# Nanobody substitutions against a Donghicola response regulatory domain-containing protein

Target sequence: MRVALIEDDDLHAEVVGRWMARESRVVFKRFHSATEFLDSLTSNDSDLPDVVFVDYHLGESTGAEFVTKIRGMTDARSDIGIVLFSGVDIVEFSEILEGLDVDGFLLKDDLSRERLTMVAGLAVQSSHRRQELSELKGR

Starting nanobody, numbered sequentially along the chain: QVQLQESGGGLVQAGGSLRLSCAVSGIPVSLLISYWYRQAPGKQRELVAIILRDGETDYADSAKGRFTISRDNTKNTVYLQMDNLKPEDTAVYYCNATRQDVHYWGQGTQVTVSS

Predicted starting complex, target first:
């Protein structure tokens, strides 16, 4: 499973990276910004991540802008798994999620190794379901 | 106002032990993910230990088996027990904690390990 993280905070990224390094079937890569990730992103399926965790607060931009940009693509990149990774409280987070085409979410305060792994797996399953529906519709 | 105050640093012989404390005010420590970092002169700050809200812990490789992070919710304090200290453990040790997207830092406490 290829896991990407878009997180500008080195401290949060270090915790996630340490836990991902313990998962023998995970290939993990951290990006400091949505722009850095998007620049590395290709239409070559062998290099696409299975899931990307994106911080909702990315300095001057938001994870919402990132989600919209990915889902607006016309190839396999539009179907990658997306998990919002946020420090906002649960009430604010539910309002944010209502308008976003994401495959999962994880609150930073609820971070655990087990929850991180579970949310990633569910997001990959959700992404695969979307890909199958798109292929059936000829999109 | 959330504040973190480290204490318990000092000079210790190699092979000795120290217990660092991080007193937290302004928020229950049970709501925090808490960390110990250290920085030696001329080096980058490095993570030493983590304790999560649910009490799960993690350690840097250099600290495993020698250091123990713990939390006392009654005293609102995070601890770092350091055993079998080595000269390379000499650094300023920082308590850090997060709540949501907010970081809180202590001022640091000096640990010096003599050979």
């Amino acid at each position: 499973m290829r896991v990407a993280l878009i997180e500008d905070d080195d401290l949060h990224a270090e915790v996630v990276g340490r836990w991902m390094a313990r998962e023998s079937r995970v290939v993990f890569k951290r990006f400091h910004s949505a722009t850095e990730f998007l620049d590395s992103l290709t239409s070559n399926d062998s290099d696409l991540p299975d899931v990307v965790f994106v911080d909702y607060h990315l300095g001057e931009s938001t994870g919402a802008e990132f989600v919209t940009k990915i889902r607006g693509m016309t190839d396999a990149r539009s179907d990658i798994g997306i998990v919002l990774f946020s420090g906002v409280d649960i009430v604010e987070f539910s309002e944010i999620l209502e308008g976003l085409d994401v495959d999962g979410f994880l609150l930073k305060d609820d971070l655990s190794r087990e929850r991180l792994t579970m949310v990633a797996g569910l997001a990959v399953q959700s992404s695969h379901r979307r890909q199958e529906l798109s292929e059936l519709k000829g999109r | 106002q959330v504040q973190l105050q480290e204490s318990g640093g000092g000079l210790v012989q190699a092979g000795g032990s120290l217990r660092l404390s991080c007193a937290v005010s302004g928020i229950p420590v049970s709501l925090l993910i808490s960390y110990w970092y250290r920085q030696a002169p001329g080096k980058q700050r490095e993570l030493v230990a983590i304790i999560l809200r649910d009490g799960e812990t993690d350690y840097a490789d250099s600290a495993k088996g020698r250091f123990t992070i713990s939390r006392d919710n009654t005293k609102n304090t995070v601890y770092l027990q350091m055993d079998n200290l080595k000269p390379e453990d000499t650094a300023v040790y920082y308590c850090n904690a997060t709540r949501q997207d907010v970081h809180y830092w202590g001022q640091g406490t000096q640990v010096t390990v003599s050979s």

Nothing was measured in the laboratory; all structures and effects on binding were computed.

## The CDR2 and CDR3 contacts

Introducing R53Y+D101N into the starting binder greatly lowered its predicted affinity. Binder Arg53 in CDR2 had formed salt bridges with target Asp109 and Asp110, while Asp101 in CDR3 had paired with target Lys108 and hydrogen-bonded to target His57. Removing both charges may have been responsible, but the variant could not be placed reliably on the target.

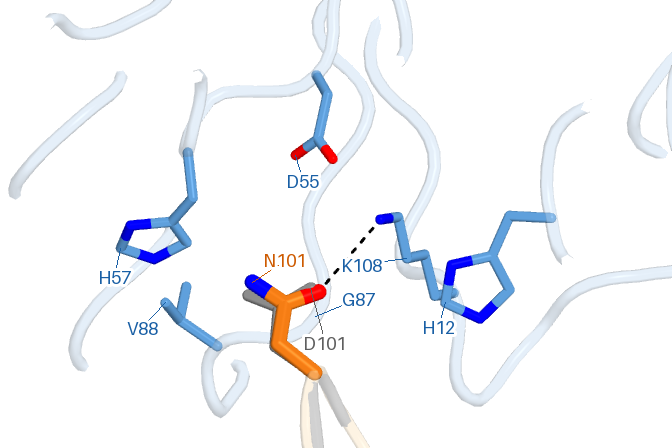
D101N near target Asp55, His57 and Lys108, with the old side chain gray, the new one orange and target residues blue. Dashes in these pictures mark polar contacts in a single prediction; the description keeps to bonds found in a majority of the models.

With R53H+R99K, the binder's modelled hold on the target loosened. Binder His53 still packed against target Asp109 and hydrogen-bonded to its backbone, but lacked arginine's salt bridges. Lys99 in CDR3 preserved its predecessor's salt bridge to target Asp109, so the largely neutral histidine was the likelier cause.

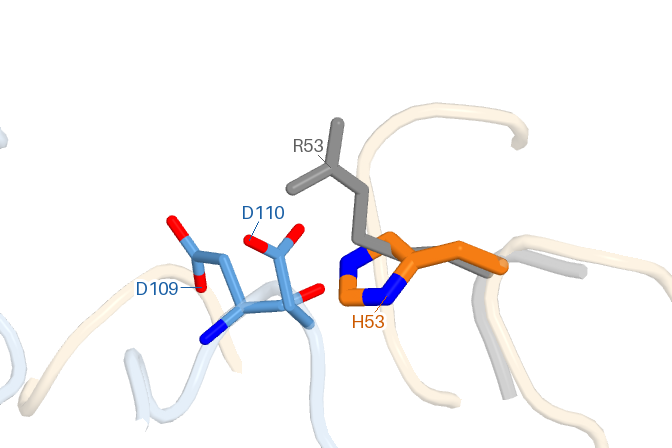
R53H beside target Asp109 and Asp110.

In this binder, L52I+T98Q boosted predicted binding, and the variant became the working design. Binder Ile52 in CDR2 packed against target Trp19 and Ser112, as leucine had. In CDR3, Thr98 had grazed target His12, and the longer Gln98 also brushed target Asp9 and Lys108. Binder Gln100 gained a hydrogen bond to the backbone of target Gly87, suggesting a better-seated loop, though neither substitution could be credited alone.

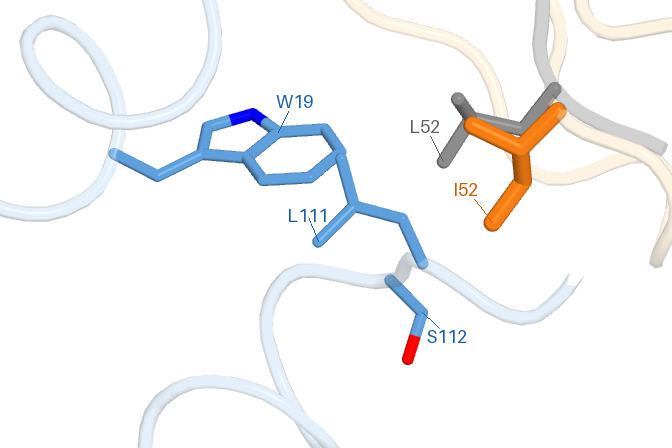
L52I beside target Trp19, Leu111 and Ser112.

## The Trp19 helix and the acidic loops

For I50R+D58Q+Y59F, all in CDR2, the prediction was sharply reduced binding. Binder Ile50 had packed against target Val15, Asp58 had bonded to target Trp19 and Arg22, and the Tyr59 backbone had hydrogen-bonded to target Arg18. No reliable pose emerged. Placing arginine against a hydrophobic spot on an already basic helix was a plausible cause.

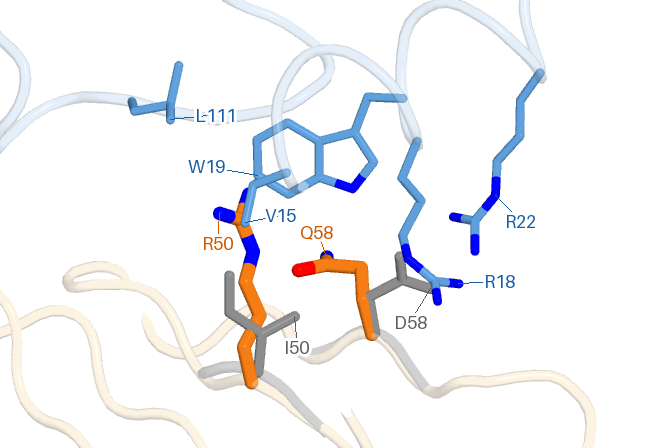
D58Q and I50R near target Val15, Arg18, Trp19 and Arg22, with the variant laid onto the earlier design's pose.

The R53K+H103A variant's computed binding fell far short of the working design's. Binder Lys53 packed against target Asp109 but, despite its charge, formed neither of arginine's salt bridges. In CDR3, His103 had hydrogen-bonded to target Asp9 and packed against target Leu11, whereas the small Ala103 made no lasting contact. Either loss could have contributed.

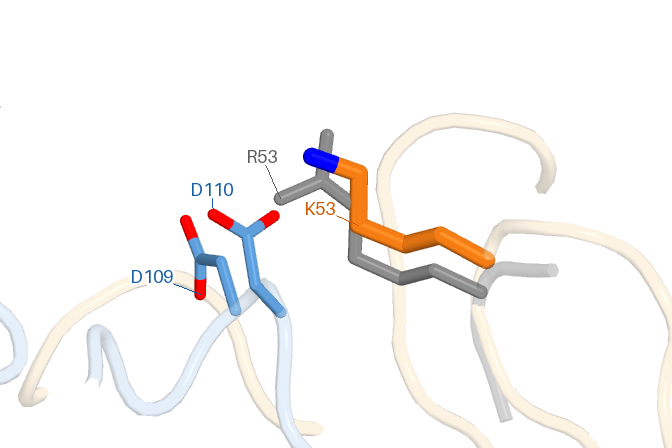
R53K beside target Asp109 and Asp110.

The affinity prediction for D54S+R99S+H103Y was a steep decline from the working design. Binder Asp54 in CDR2 had paired with target Arg115, and Arg99 with target Asp109. Serine could reproduce neither salt bridge, and tyrosine may have been too large for the His103 site beside target Asp9 and Leu11. The pose was too uncertain to tell.

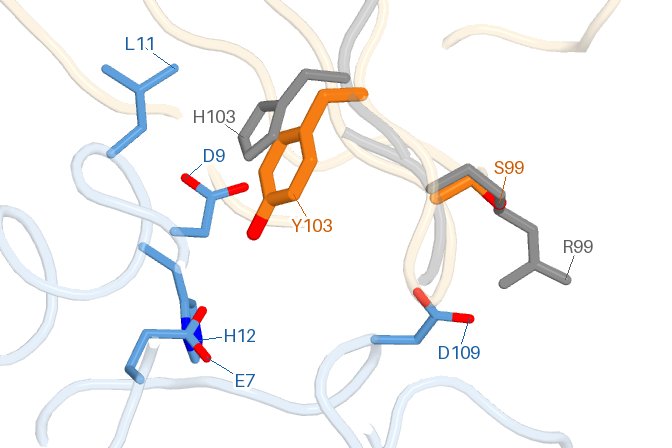
H103Y and R99S near target Asp9, Leu11, His12 and Asp109.

## The Lys108 and Asp9 sites

Introducing E56D+D101S left predicted affinity about the same, and the variant was not adopted. In CDR2, binder Glu56 had only grazed target Ser112, while Asp56 lay near the like-charged target Glu114. Binder Ser101 gave up the bond to target His57 and traded the salt bridge with target Lys108 for a hydrogen bond. Relief from repulsion by target Asp55 may have offset these losses.

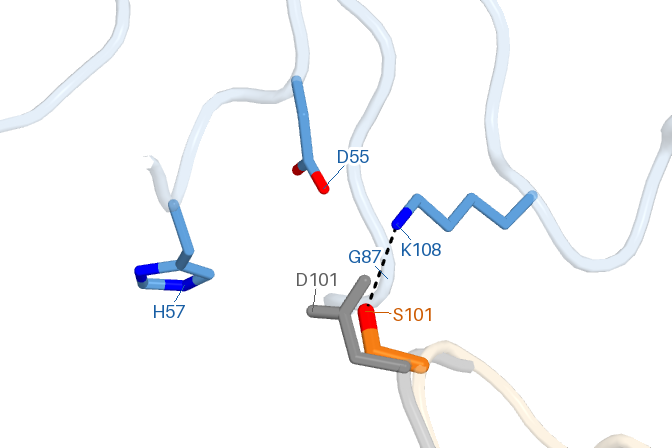
D101S among target Asp55, His57, Gly87 and Lys108.

With D58L+D101T+H103K, the modelled hold loosened greatly. Leucine could not supply the polar bonds of binder Asp58 to target Trp19 and Arg22, threonine lacked the charge that had paired with target Lys108, and lysine replaced the ring beside target Leu11. Without a dependable pose, these effects could not be separated.

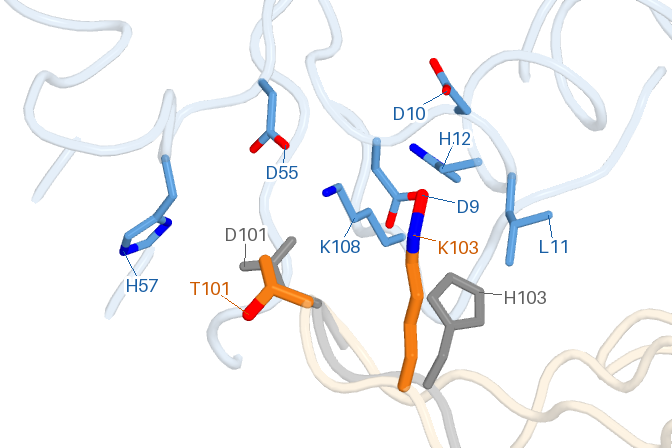
D101T and H103K near target Asp9, Leu11, His57 and Lys108.

In the working design, D101S+H103K strongly reduced predicted binding. Binder Lys103 formed a salt bridge with target Asp9 but lost histidine's packing against target Leu11. Ser101 now only brushed target Gly87 and no longer held target Lys108. Since serine had been tolerated alongside E56D, Lys103 was the likelier cause, suggesting that a charge pair could not replace the ring's fit.

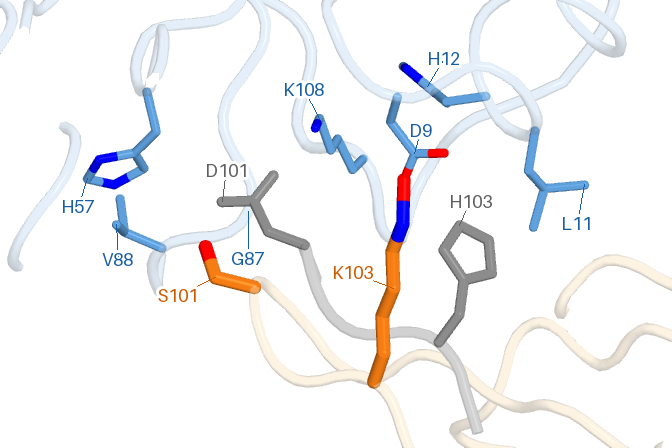
D101S and H103K near target Asp9, Leu11, Gly87 and Lys108.

## CDR2 along the Trp19 helix

For P28S+D58N, the prediction was enhanced binding, and this variant became the working design. Binder position 28 in CDR1 made no lasting contact as either residue. Asn58 gave up aspartate's hydrogen bond to target Trp19 and salt bridge to target Arg22, instead hydrogen-bonding to target Arg18 and packing against it and Trp19. Binder Tyr35 gained packing on target Leu11, and Ile52 shifted from target Ser112 to Leu111.

Closer packing may have outweighed the costs: binder Arg53 lost its salt bridge to target Asp110, and binder Asp54 left target Arg115 for the like-charged Glu114. An indirect contribution from Ser28 remained possible.

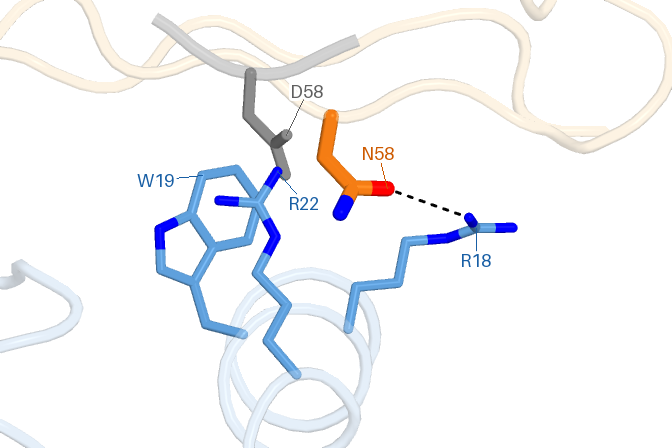
D58N beside target Arg18, Trp19 and Arg22.

The I52L+Y59W variant greatly underperformed the working design in predicted binding. Binder Leu52 still packed against target Trp19 and Leu111, and Trp59 kept the backbone hydrogen bond to target Arg18. Elsewhere, binder Tyr35 lost target Leu11 and Glu56 lost a hydrogen bond to target Trp19, although Glu56 gained one to the target Arg113 backbone and Arg53 regained target Asp110. These mixed changes did not explain so large a drop.

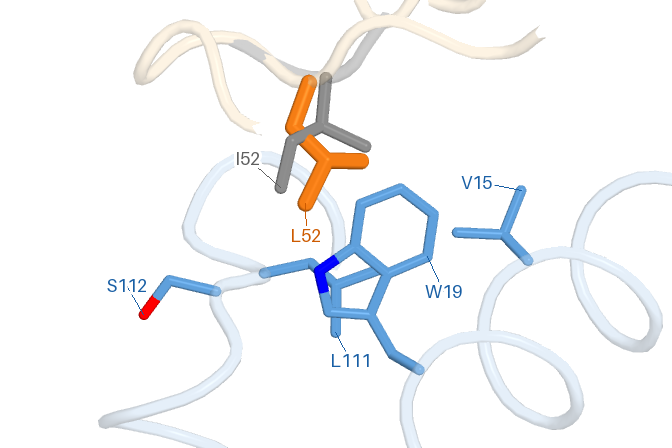
I52L beside target Val15, Trp19, Leu111 and Ser112.

## Around Asp109 and the neighbouring sites

The affinity prediction for T57I+Q100R+V102T was an improvement, and all three substitutions entered the working design. Binder Ile57 in CDR2 kept the backbone hydrogen bond to target Arg22, while position 102 in CDR3 remained out of steady contact. Binder Gln100 had hydrogen-bonded to target Gly87 and Asp109; Arg100 instead packed against both and formed a salt bridge with Asp109. That added charge pair was the most apparent source of the gain, which came despite binder Asp101 losing its bond to target His57.

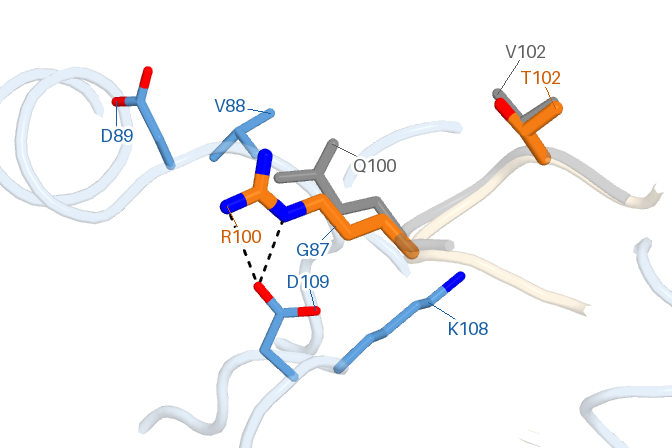
Q100R and V102T near target Gly87, Asp89, Lys108 and Asp109.

Introducing I52M+I57T+R100Q sharply lowered predicted affinity and left no trustworthy pose. Two substitutions restored earlier residues, removing the charge by which binder Arg100 paired with target Asp109. Because Thr57 and Gln100 had been compatible with binding in earlier models, suspicion also fell on the flexible Met52, which may have fitted target Trp19 and Leu111 less well than isoleucine.

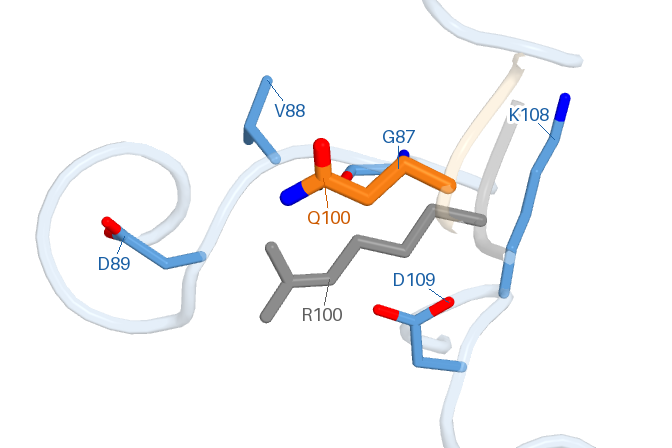
R100Q near target Gly87, Lys108 and Asp109.

With R99G+D101Q, the computed hold weakened greatly, and the binder's placement became uncertain. Binder Arg99 and Asp101 had paired with target Asp109 and Lys108, respectively. Both charges were removed, and glycine may also have made CDR3 too flexible.

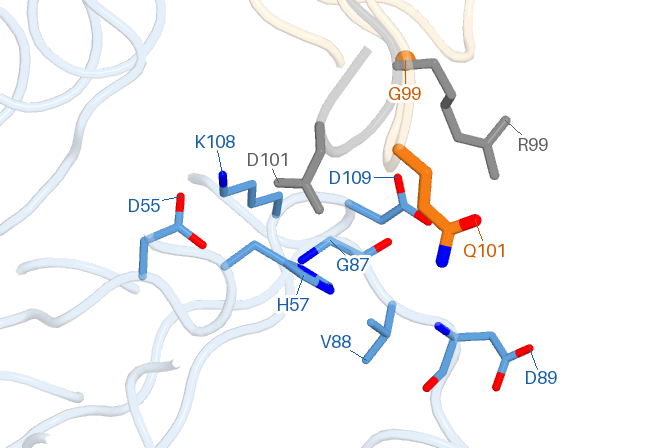
D101Q and R99G near target Asp55, Lys108 and Asp109, with the variant laid onto the earlier design's pose.

In this binder, R53I+R99Y reduced predicted binding. Binder Ile53 retained packing against target Asp109 but lost the salt bridge and the hydrogen bond to its backbone, while Tyr99 only grazed the aspartate that Arg99 had paired with. Uncharged bulk appeared to be a poor replacement for arginine here.

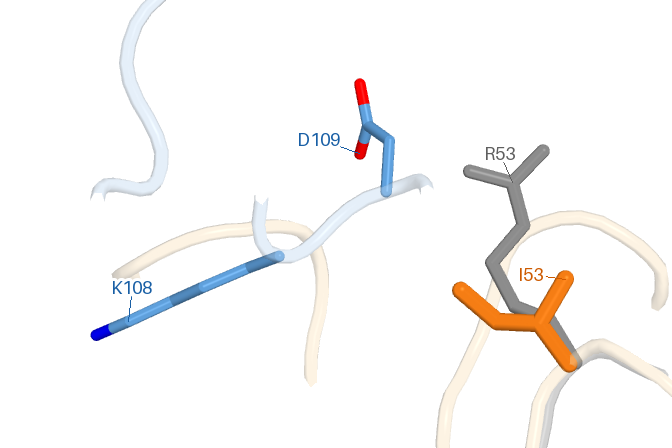
R53I beside target Lys108 and Asp109.

For R99K+H103N, the prediction was much weaker binding, with no dependable pose. Binder Arg99 had paired with target Asp109, and His103 had hydrogen-bonded to target Asp9 and packed against it and Leu11. Lys99 had preserved the salt bridge in an earlier variant, so loss of the histidine ring seemed the likelier cause.

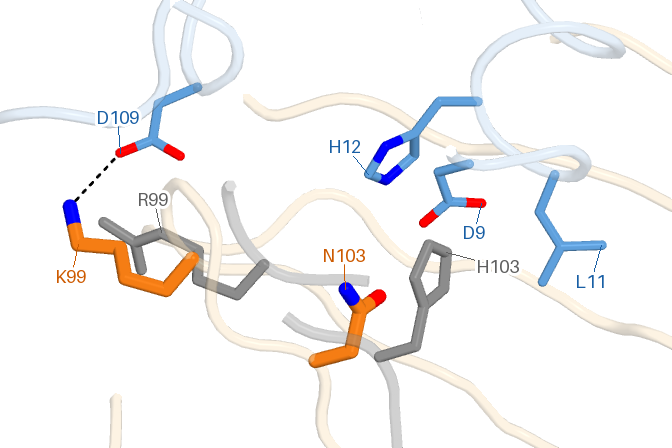
H103N and R99K near target Asp9, Leu11, His12 and Asp109.

The I52M+R100Q+D101G variant's expected binding was far below the working design's. It replaced the binder isoleucine lying against target Trp19 and Leu111 and removed charges that had paired with target Asp109 and Lys108. The pose was unreliable, and any of the three substitutions could have contributed.

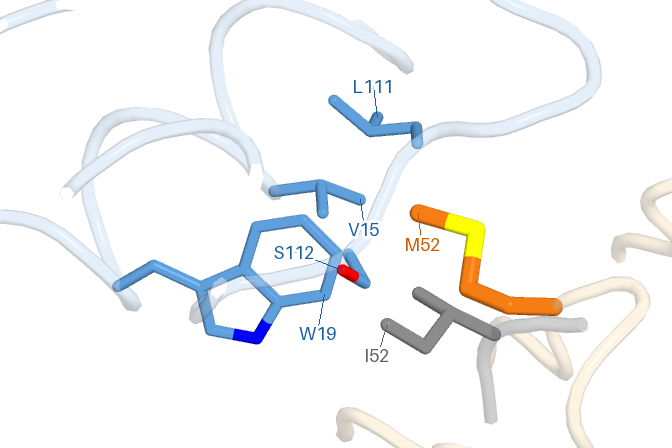
I52M near target Val15, Trp19, Leu111 and Ser112.

## The interface as a whole

The best design carried P28S+L52I+T57I+D58N+T98Q+Q100R+V102T. Its interface was modelled with confidence, and its predicted binding far exceeded that of the starting nanobody.

Final sequence: QVQLQESGGGLVQAGGSLRLSCAVSGISVSLLISYWYRQAPGKQRELVAIIIRDGEINYADSAKGRFTISRDNTKNTVYLQMDNLKPEDTAVYYCNAQRRDTHYWGQGTQVTVSS

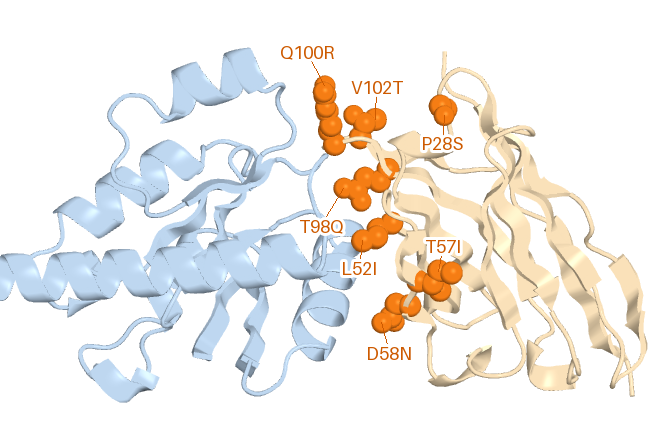
The final complex, with the target pale blue, the binder pale orange and side chains that differ from the start as orange spheres.

Because substitutions were always combined, preferences at single positions remained inferences. The predictions favored arginines at binder positions 53, 99 and 100 converging on target Asp109. Beside them, binder Asp101 paired with target Lys108, although serine was tolerated in one combination. Histidine was favored at binder position 103, where it both hydrogen-bonded to target Asp9 and joined binder Tyr35, Tyr37 and Trp105 in packing around target Leu11.

Along the target helix, the predictions favored branched hydrophobic side chains, with binder Ile50 against target Val15 and Trp19, and Ile52 against target Trp19 and Leu111. They also favored a compact, neutral Asn58 against target Arg18 and Trp19, flanked by backbone hydrogen bonds from binder positions 57 and 59 to target Arg22 and Arg18. The changes to avoid, each seen only in variants predicted to bind worse, were replacing binder Arg53, Arg99 or His103, placing a charge at position 50 or methionine at 52, and exchanging Tyr59 for another aromatic residue.